# Substitutions in an antibody Fv against a DUF4258 domain-containing protein

The target is a DUF4258 domain-containing protein: MVAMKFKCTQYFQAVRTRPDRAMIEDDWILRTLQSPDHEVIQADGRIRRWKRIEEREGRYLRVILLPDGETVHNAFFDRRFKL

The starting Fv, with VH and VL each numbered sequentially: VH: EVQLVESGGGLVQPDGSLRLSCAVSGYTIDDYSVMNWIRQTPGKGLEWVASVYSGSSTEYNPSVKGRITISRDGSKNTFYLQMNSLRAEDTAVYYCAKPNEDEDNDAFEVWGQGTLVTVSS VL: DIQLTQSPSSLSASVGDRVTITCRASKSVSEFGRNWLNWYQQKPGRAPKLLIYAASRLQSGVPSRFSGSGSGTHFTLTISSLQPEDFATYYCQQDLSPPYTFGQGTKVEIK

Predicted structure:
Amino acid sequence: MVAMKFKCTQYFQAVRTRPDRAMIEDDWILRTLQSPDHEVIQADGRIRRWKRIEEREGRYLRVILLPDGETVHNAFFDRRFKL
Amino acid sequence: EVQLVESGGGLVQPDGSLRLSCAVSGYTIDDYSVMNWIRQTPGKGLEWVASVYSGSSTEYNPSVKGRITISRDGSKNTFYLQMNSLRAEDTAVYYCAKPNEDEDNDAFEVWGQGTLVTVSS
Amino acid sequence: DIQLTQSPSSLSASVGDRVTITCRASKSVSEFGRNWLNWYQQKPGRAPKLLIYAASRLQSGVPSRFSGSGSGTHFTLTISSLQPEDFATYYCQQDLSPPYTFGQGTKVEIK
């Protein structure tokens, strides 16, 4: 059985109630974690992953992970990312 | 602490060229680092000029498109604004500015001090 | 293009006053569950400083006397009790679509 959610910070949970965040489905975050289109490791060790979300007109979802590579800190549609 | 320092402003003749620099400290820029240029005049106020985004895509204000190029050089930790065919209306203080890329906030959080470009009439 | 018009262009106020500045957009800047409207403060000889983003979200390090509200085409910045360091020019800015435009500014002066 596959886990239906991911580890996340209290910040992530708190901001999910915002209208611009509530529309982001957990499945899209999971896809980004498991099969990102692109990944960058920041100087502070946090990890940025992007995934094109076809259900939302091909917009790129950015997911930000803590340095442990597992804990989701943030997720939002990145209007300015392009491959 | 992230800091931005503009340089390269000065006096230039109409139709001249100038390259502005935005030196970055506090982080190492890469091909996914973003930067924006905003200019300010007493008469026109604040005006967005250009942006460079992750993946090296760019956007330009129509008022400067074709004359201005934004770029990044990771080896020098610096962004550039190449300005060609300068006109009197390009006289302004030029700022580089960026959002906090770790946040869902596209607003300009970090600004440099600005560099003055004067195009003699 | 989305034009932003601020009201008033200037005002005089005393320390302790409540100050309200409005920003009207020529087209709605509300989309994707967000109000794409930011507020900046600028003092002479200095770069702008971000105060409010997404119409109502207070930027880190900005005093709580600053607040923003509005949606669609009508937005306000409020300073609940004006302090000496708040005499400055205030700009609204939309970041919904390029060109990313600014209002003409509102100068807040000491009475």

Every binding outcome here is computed from a predicted structure, and neither has been measured.

## VH S57Y and VL D95E

VH S57 in CDR-H2 rests against target K82, and VL D95 in CDR-L3 hydrogen-bonds through its backbone to target R79. What happens with tyrosine at the first position and glutamate at the second?

Prediction: Computed binding holds about level, and the starting design remains the running best. VH Y57 and the backbone of VL E95 both extend their contacts to target R80, while VL F32 leaves target R59. These changes may offset one another.

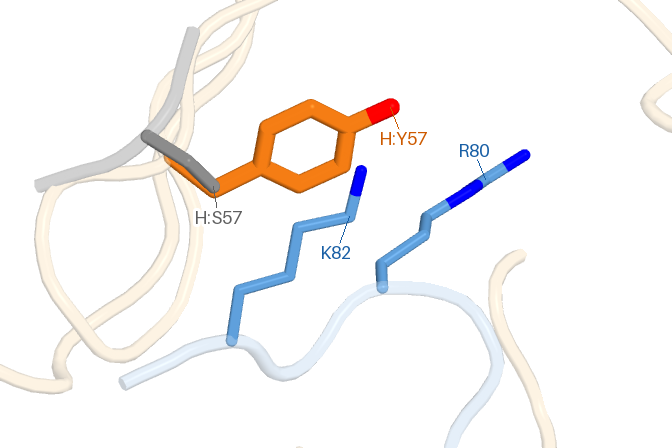
VH S57Y beside target R80 and K82, with the old side chain gray, the new one orange and target residues blue. Each close-up shows one of several predicted models, with close polar atoms joined by dashes; only those that persist from model to model count as bonds in the text.

## VH D102Q

In CDR-H3, VH D102 hydrogen-bonds to target Q42 but sits near another negative charge, target D44. Does a neutral glutamine make a difference?

Prediction: The predicted effect is neutral, and the substitution is not kept. Glutamine preserves the bond to target Q42, removes the like-charge pairing and bonds through its backbone to target N74. The original repulsion probably costs little.

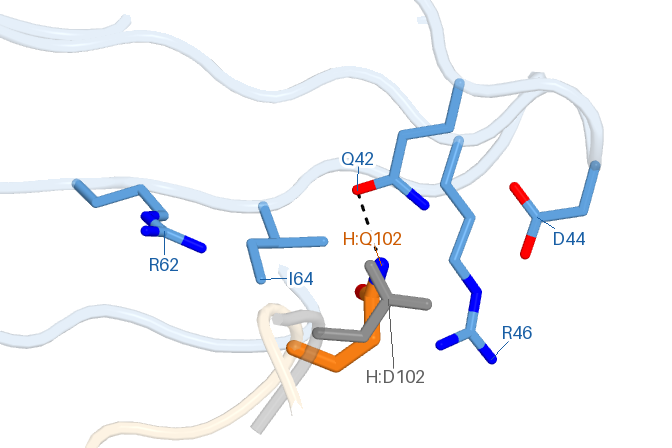
VH D102Q among target Q42, D44, R46, R62 and I64.

## VH Y53H

VH Y53 in CDR-H2 lies against target R80. What follows when histidine supplies a smaller, more polar ring?

Prediction: Predicted binding is about the same, so tyrosine stays. Histidine still touches target R80, and VH Y32 picks up target W50. Either ring seems able to lie against the arginine.

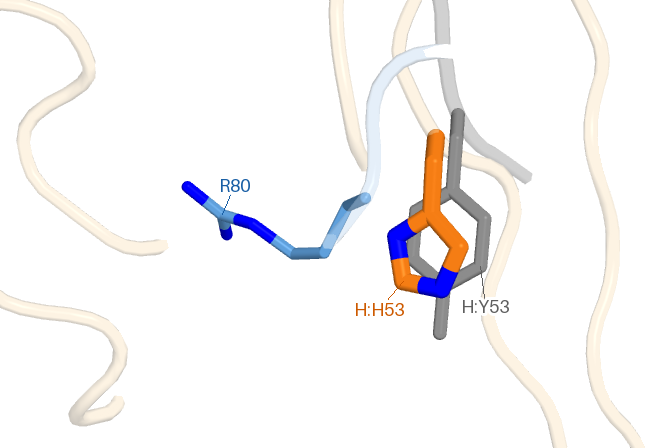
VH Y53H next to target R80.

## VH E103D

VH E103 in CDR-H3 only grazes target Y11, N74 and F76. Aspartate has the same charge and is one methylene shorter. How does this mutant fare?

Prediction: The predicted gain is large, and the mutant becomes the running best. VH D103 hydrogen-bonds to target Y11 and N74, forms a salt bridge with R21 and bonds through its backbone to R80. The shorter chain likely places the carboxylate where these polar partners can meet it, with less flexibility to give up.

Elsewhere, VH Y53 and S54 engage target K82, VH Y32 trades target H38 for W50, and VH E101 loses its salt bridge to target R48.

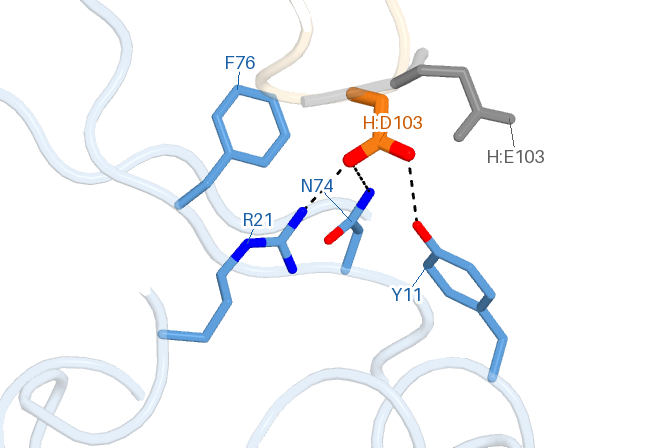
VH E103D with target Y11, R21, N74 and F76.

## VH P99Y

VH P99 in CDR-H3 sits against target R80. What does a bulky tyrosine do in place of this compact proline?

Prediction: Computed binding goes down sharply, and proline is retained. Tyrosine hardly reaches target R80, and VH V34 loses contact with it. VH Y32 shifts from target W50 back to H38, and VH Y53 leaves target K82, although VH E101 regains its salt bridge. Proline's rigid backbone may hold the loop in a shape that suits its neighbors.

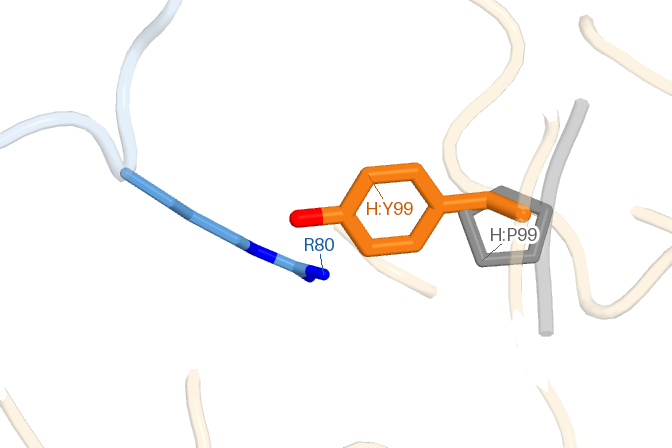
VH P99Y beside target R80.

## VH G55F and VL G33A

VH G55 in CDR-H2 brushes target K82, while VL G33 in CDR-L1 makes only faint contact with target P19 and D20. What if these glycines become phenylalanine and alanine, respectively?

Prediction: Predicted binding is stronger, and both substitutions enter the running best. VH F55 nestles against target H38, F81 and L83, and VL A33 settles onto target P19 and D20. Hydrogen bonds to the backbone of target K82 rearrange, with VH S57 losing its own. Burying more nonpolar surface plausibly explains the gain, though neither substitution can be credited alone.

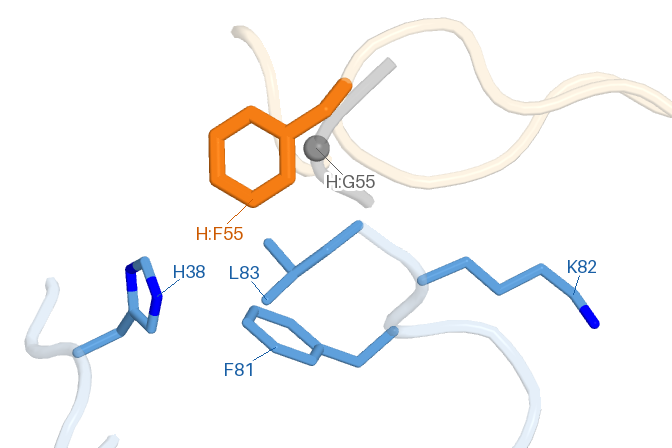
VH G55F with target H38, F81, K82 and L83.

## VH Y53V and VH F55W

VH Y53 now contacts target R80 and K82, and VH F55 meets target H38, F81 and L83. What comes of shrinking the first to valine and enlarging the second to tryptophan?

Prediction: The pair is predicted to destabilize the complex and is dropped. Valine keeps both partners, and VH E59 gains a salt bridge to target K82, but tryptophan retains only target L83. The indole may fit this patch poorly, or the missing tyrosine ring may matter, or both.

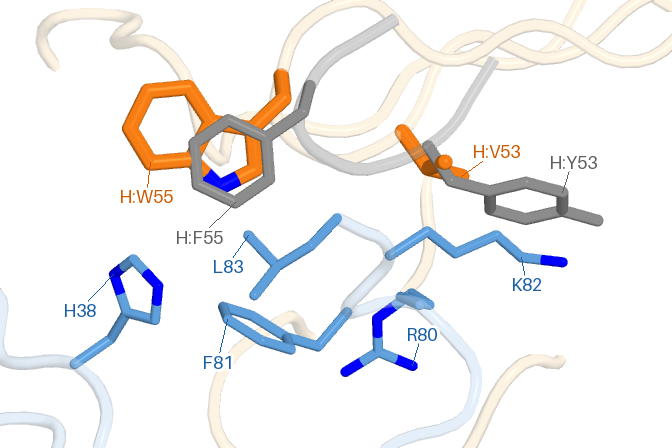
VH F55W and Y53V with target H38, R80, F81, K82 and L83.

## VH Y53D

The partners of VH Y53, target R80 and K82, are both positively charged. How does a negative aspartate compare with the ring?

Prediction: This is a predicted loss, and the running best stands. Aspartate does form salt bridges with both residues. However, VH Y32 loses target F81, and hydrogen bonds disappear from VH S54 to target K82 and from VH E101 to target R80. Charge pairing apparently fails to repay the lost packing and the cost of stripping water from a carboxylate.

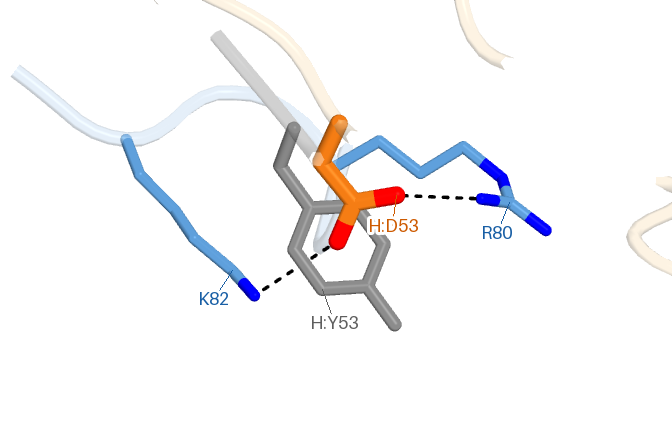
VH Y53D beside target R80 and K82.

## VH D106N and VL F32R

VH D106 in CDR-H3 forms salt bridges with target R79 and R80, and VL F32 in CDR-L1 leans on target R59. What happens when the aspartate becomes asparagine and the phenylalanine becomes arginine?

Prediction: The predicted effect is negative, so neither is carried forward. VH N106 hydrogen-bonds to target R80 but cannot make the salt bridges, and VL R32 puts a positive charge near target R59. VH D103 also loses its bond to target N74. Both substitutions likely worsen the charge match, despite new backbone bonds from CDR-H3 to target R80.

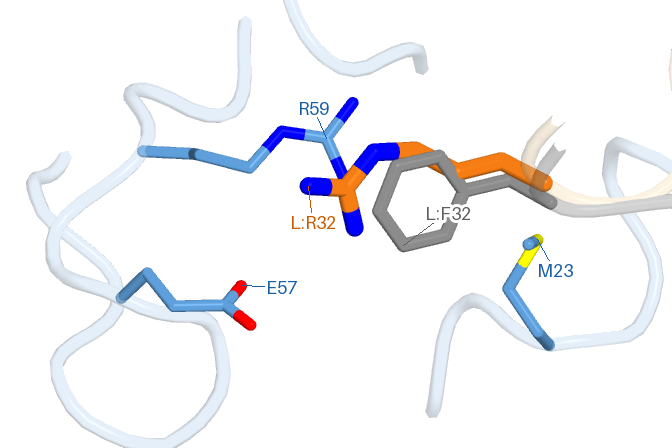
VL F32R with target M23, E57 and R59.

## VH Y32H and VL R34E

VH Y32 in CDR-H1 lies against target V40, W50 and F81. VL R34 in CDR-L1 touches target D20 and forms a salt bridge with it. What do histidine and glutamate do in their respective places?

Prediction: Predicted binding is much weaker, and the mutant is set aside. Histidine keeps only target V40, glutamate faces the like charge of target D20, and VH S54 loses its hydrogen bonds to the target backbone. Reduced hydrophobic contact and charge repulsion could both contribute, in unknown shares.

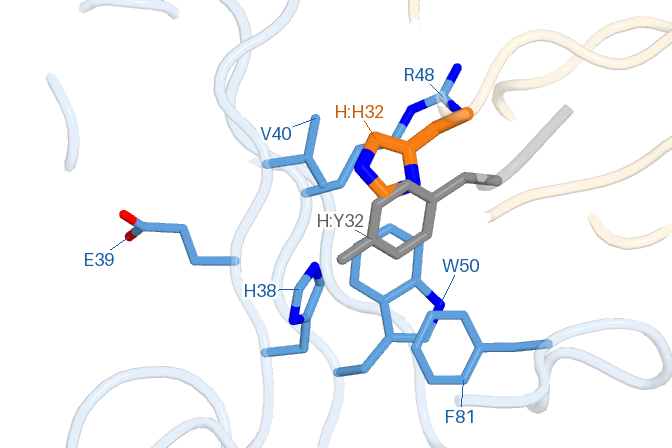
VH Y32H among target H38, E39, V40, R48, W50 and F81.

## VL F32Y and VL L96F

VL F32 touches target R59, while VL L96 in CDR-L3 bonds through its backbone to target R79. What results from adding a hydroxyl to the first and making the second aromatic?

Prediction: Computed binding goes up, and this mutant takes over as the running best. VL Y32 contacts target M23, R56, E57 and R59 and hydrogen-bonds to E57. Its neighbor VL E31 gains a salt bridge with target R59, while VL F96 simply keeps the backbone bond. The contacts point toward the tyrosine, but it is not tested alone.

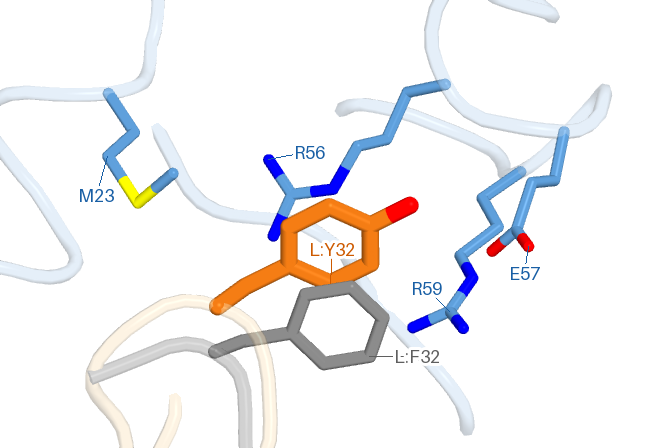
VL F32Y with target M23, R56, E57 and R59.

## VH S54R

VH S54 in CDR-H2 hydrogen-bonds to the backbone of target R80 and K82 and touches F81. What is the effect of a long, charged arginine here?

Prediction: Arginine is predicted to destabilize the complex, so serine stays. The new side chain forms a salt bridge with target D78 but comes close to positive R48 and R62. The backbone-to-backbone bond with target R80 survives, whereas serine's side-chain bonds are gone. Their loss and the repulsion probably outweigh the new bridge.

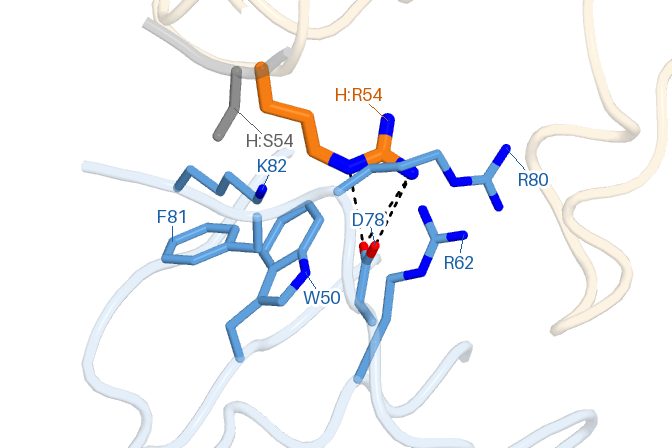
VH S54R among target W50, R62, D78, R80, F81 and K82.

## VH V34I and VH Y53F

VH V34 in CDR-H1 touches target R80, and VH Y53 touches target R80 and K82. Does it matter if the first gains a carbon and the second loses its hydroxyl?

Prediction: Computed binding hardly moves, leaving the running best unchanged. Both residues keep their partners, VH E59 pairs with target K82, and a backbone bond to target R80 passes from VH E101 to N100. The similar shapes seem to do the same job.

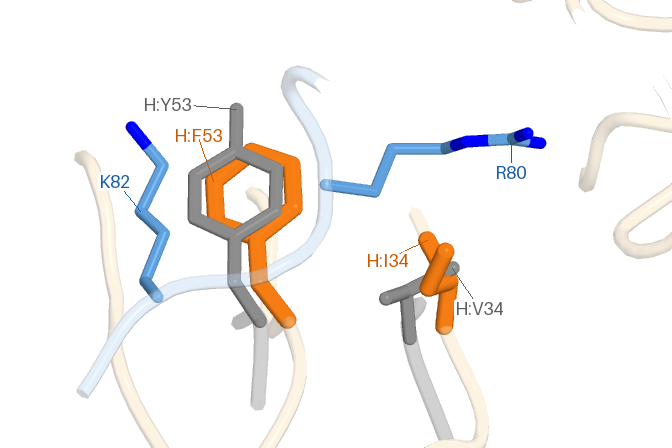
VH Y53F and V34I beside target R80 and K82.

## VH Y32W and VH Y53T

VH Y32 contacts target V40, W50 and F81, and VH Y53 spans target R80 and K82. How does a mutant with a larger tryptophan at the first site and a smaller threonine at the second compare?

Prediction: The result is a predicted loss, and both tyrosines remain. Tryptophan holds only target V40, and threonine only target R80. The former may be the wrong shape and the latter too short, but their effects cannot be separated.

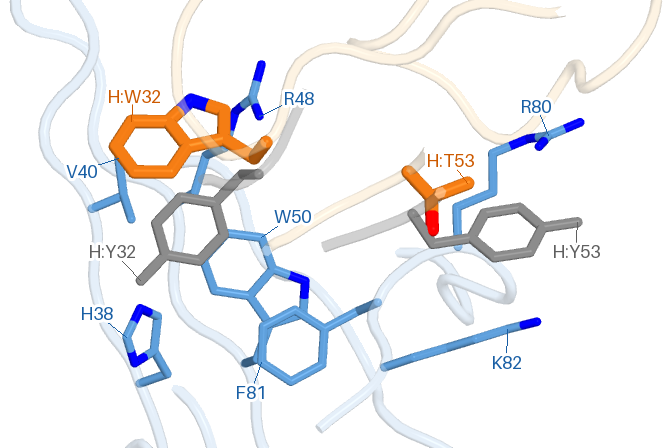
VH Y32W and Y53T with target H38, V40, R48, W50, R80, F81 and K82.

## VH Y53F

VH Y53 still lies along target R80 and K82. What happens when removing its hydroxyl is the only change?

Prediction: Predicted binding is essentially unchanged, and the substitution is not adopted. Phenylalanine keeps both contacts, and VH E59 again forms a salt bridge with target K82. Taken with the other variants here, this suggests that the ring matters more than the hydroxyl.

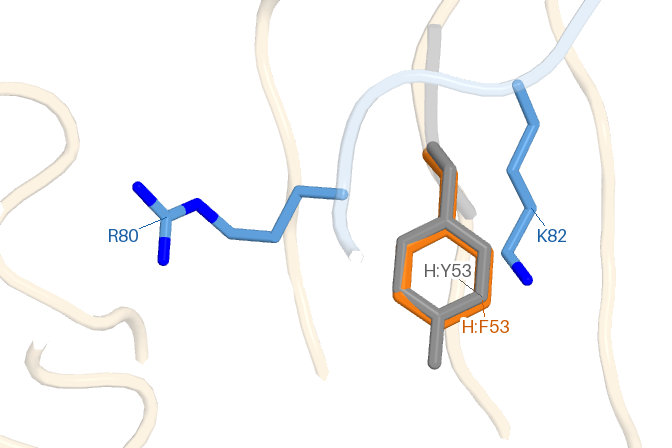
VH Y53F next to target R80 and K82.

## What the target wants from a binder

The overall best carries VH G55F and E103D with VL F32Y, G33A and L96F, and its predicted binding is far stronger than that of the starting design.

Its sequence: VH: EVQLVESGGGLVQPDGSLRLSCAVSGYTIDDYSVMNWIRQTPGKGLEWVASVYSFSSTEYNPSVKGRITISRDGSKNTFYLQMNSLRAEDTAVYYCAKPNEDDDNDAFEVWGQGTLVTVSS VL: DIQLTQSPSSLSASVGDRVTITCRASKSVSEYARNWLNWYQQKPGRAPKLLIYAASRLQSGVPSRFSGSGSGTHFTLTISSLQPEDFATYYCQQDFSPPYTFGQGTKVEIK

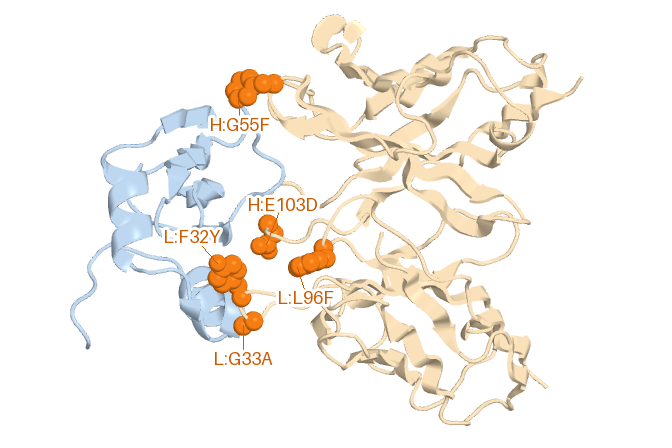
The whole final complex, with the target pale blue, the binder pale orange and side chains that differ from the start as orange spheres.

The predictions favor an acidic CDR-H3 facing the target's arginines. The clearest case is a short aspartate at VH 103, meeting target Y11, R21 and N74. VH D104 also pairs with target R21, and VH D106 with target R79 and R80, while proline is preferred to tyrosine at VH 99.

They also favor moderately sized aromatic rings: tyrosine at VH 32 against target V40, W50 and F81, a ring at VH 53 along target R80 and K82, and phenylalanine at VH 55 against target H38, F81 and L83. A small serine at VH 54 bonds to the target backbone. In CDR-L1, the favored design places VL Y32 by target E57 and R59, VL A33 on target P19, and positive VL R34 opposite target D20.

The predictions argue against trading the ring at VH 53 or the serine at VH 54 for a salt bridge. Less certainly, because the evidence comes from paired substitutions, they disfavor tryptophan at VH 32 or 55, histidine at VH 32, neutralizing VH D106, and placing like charges beside target D20 or R59.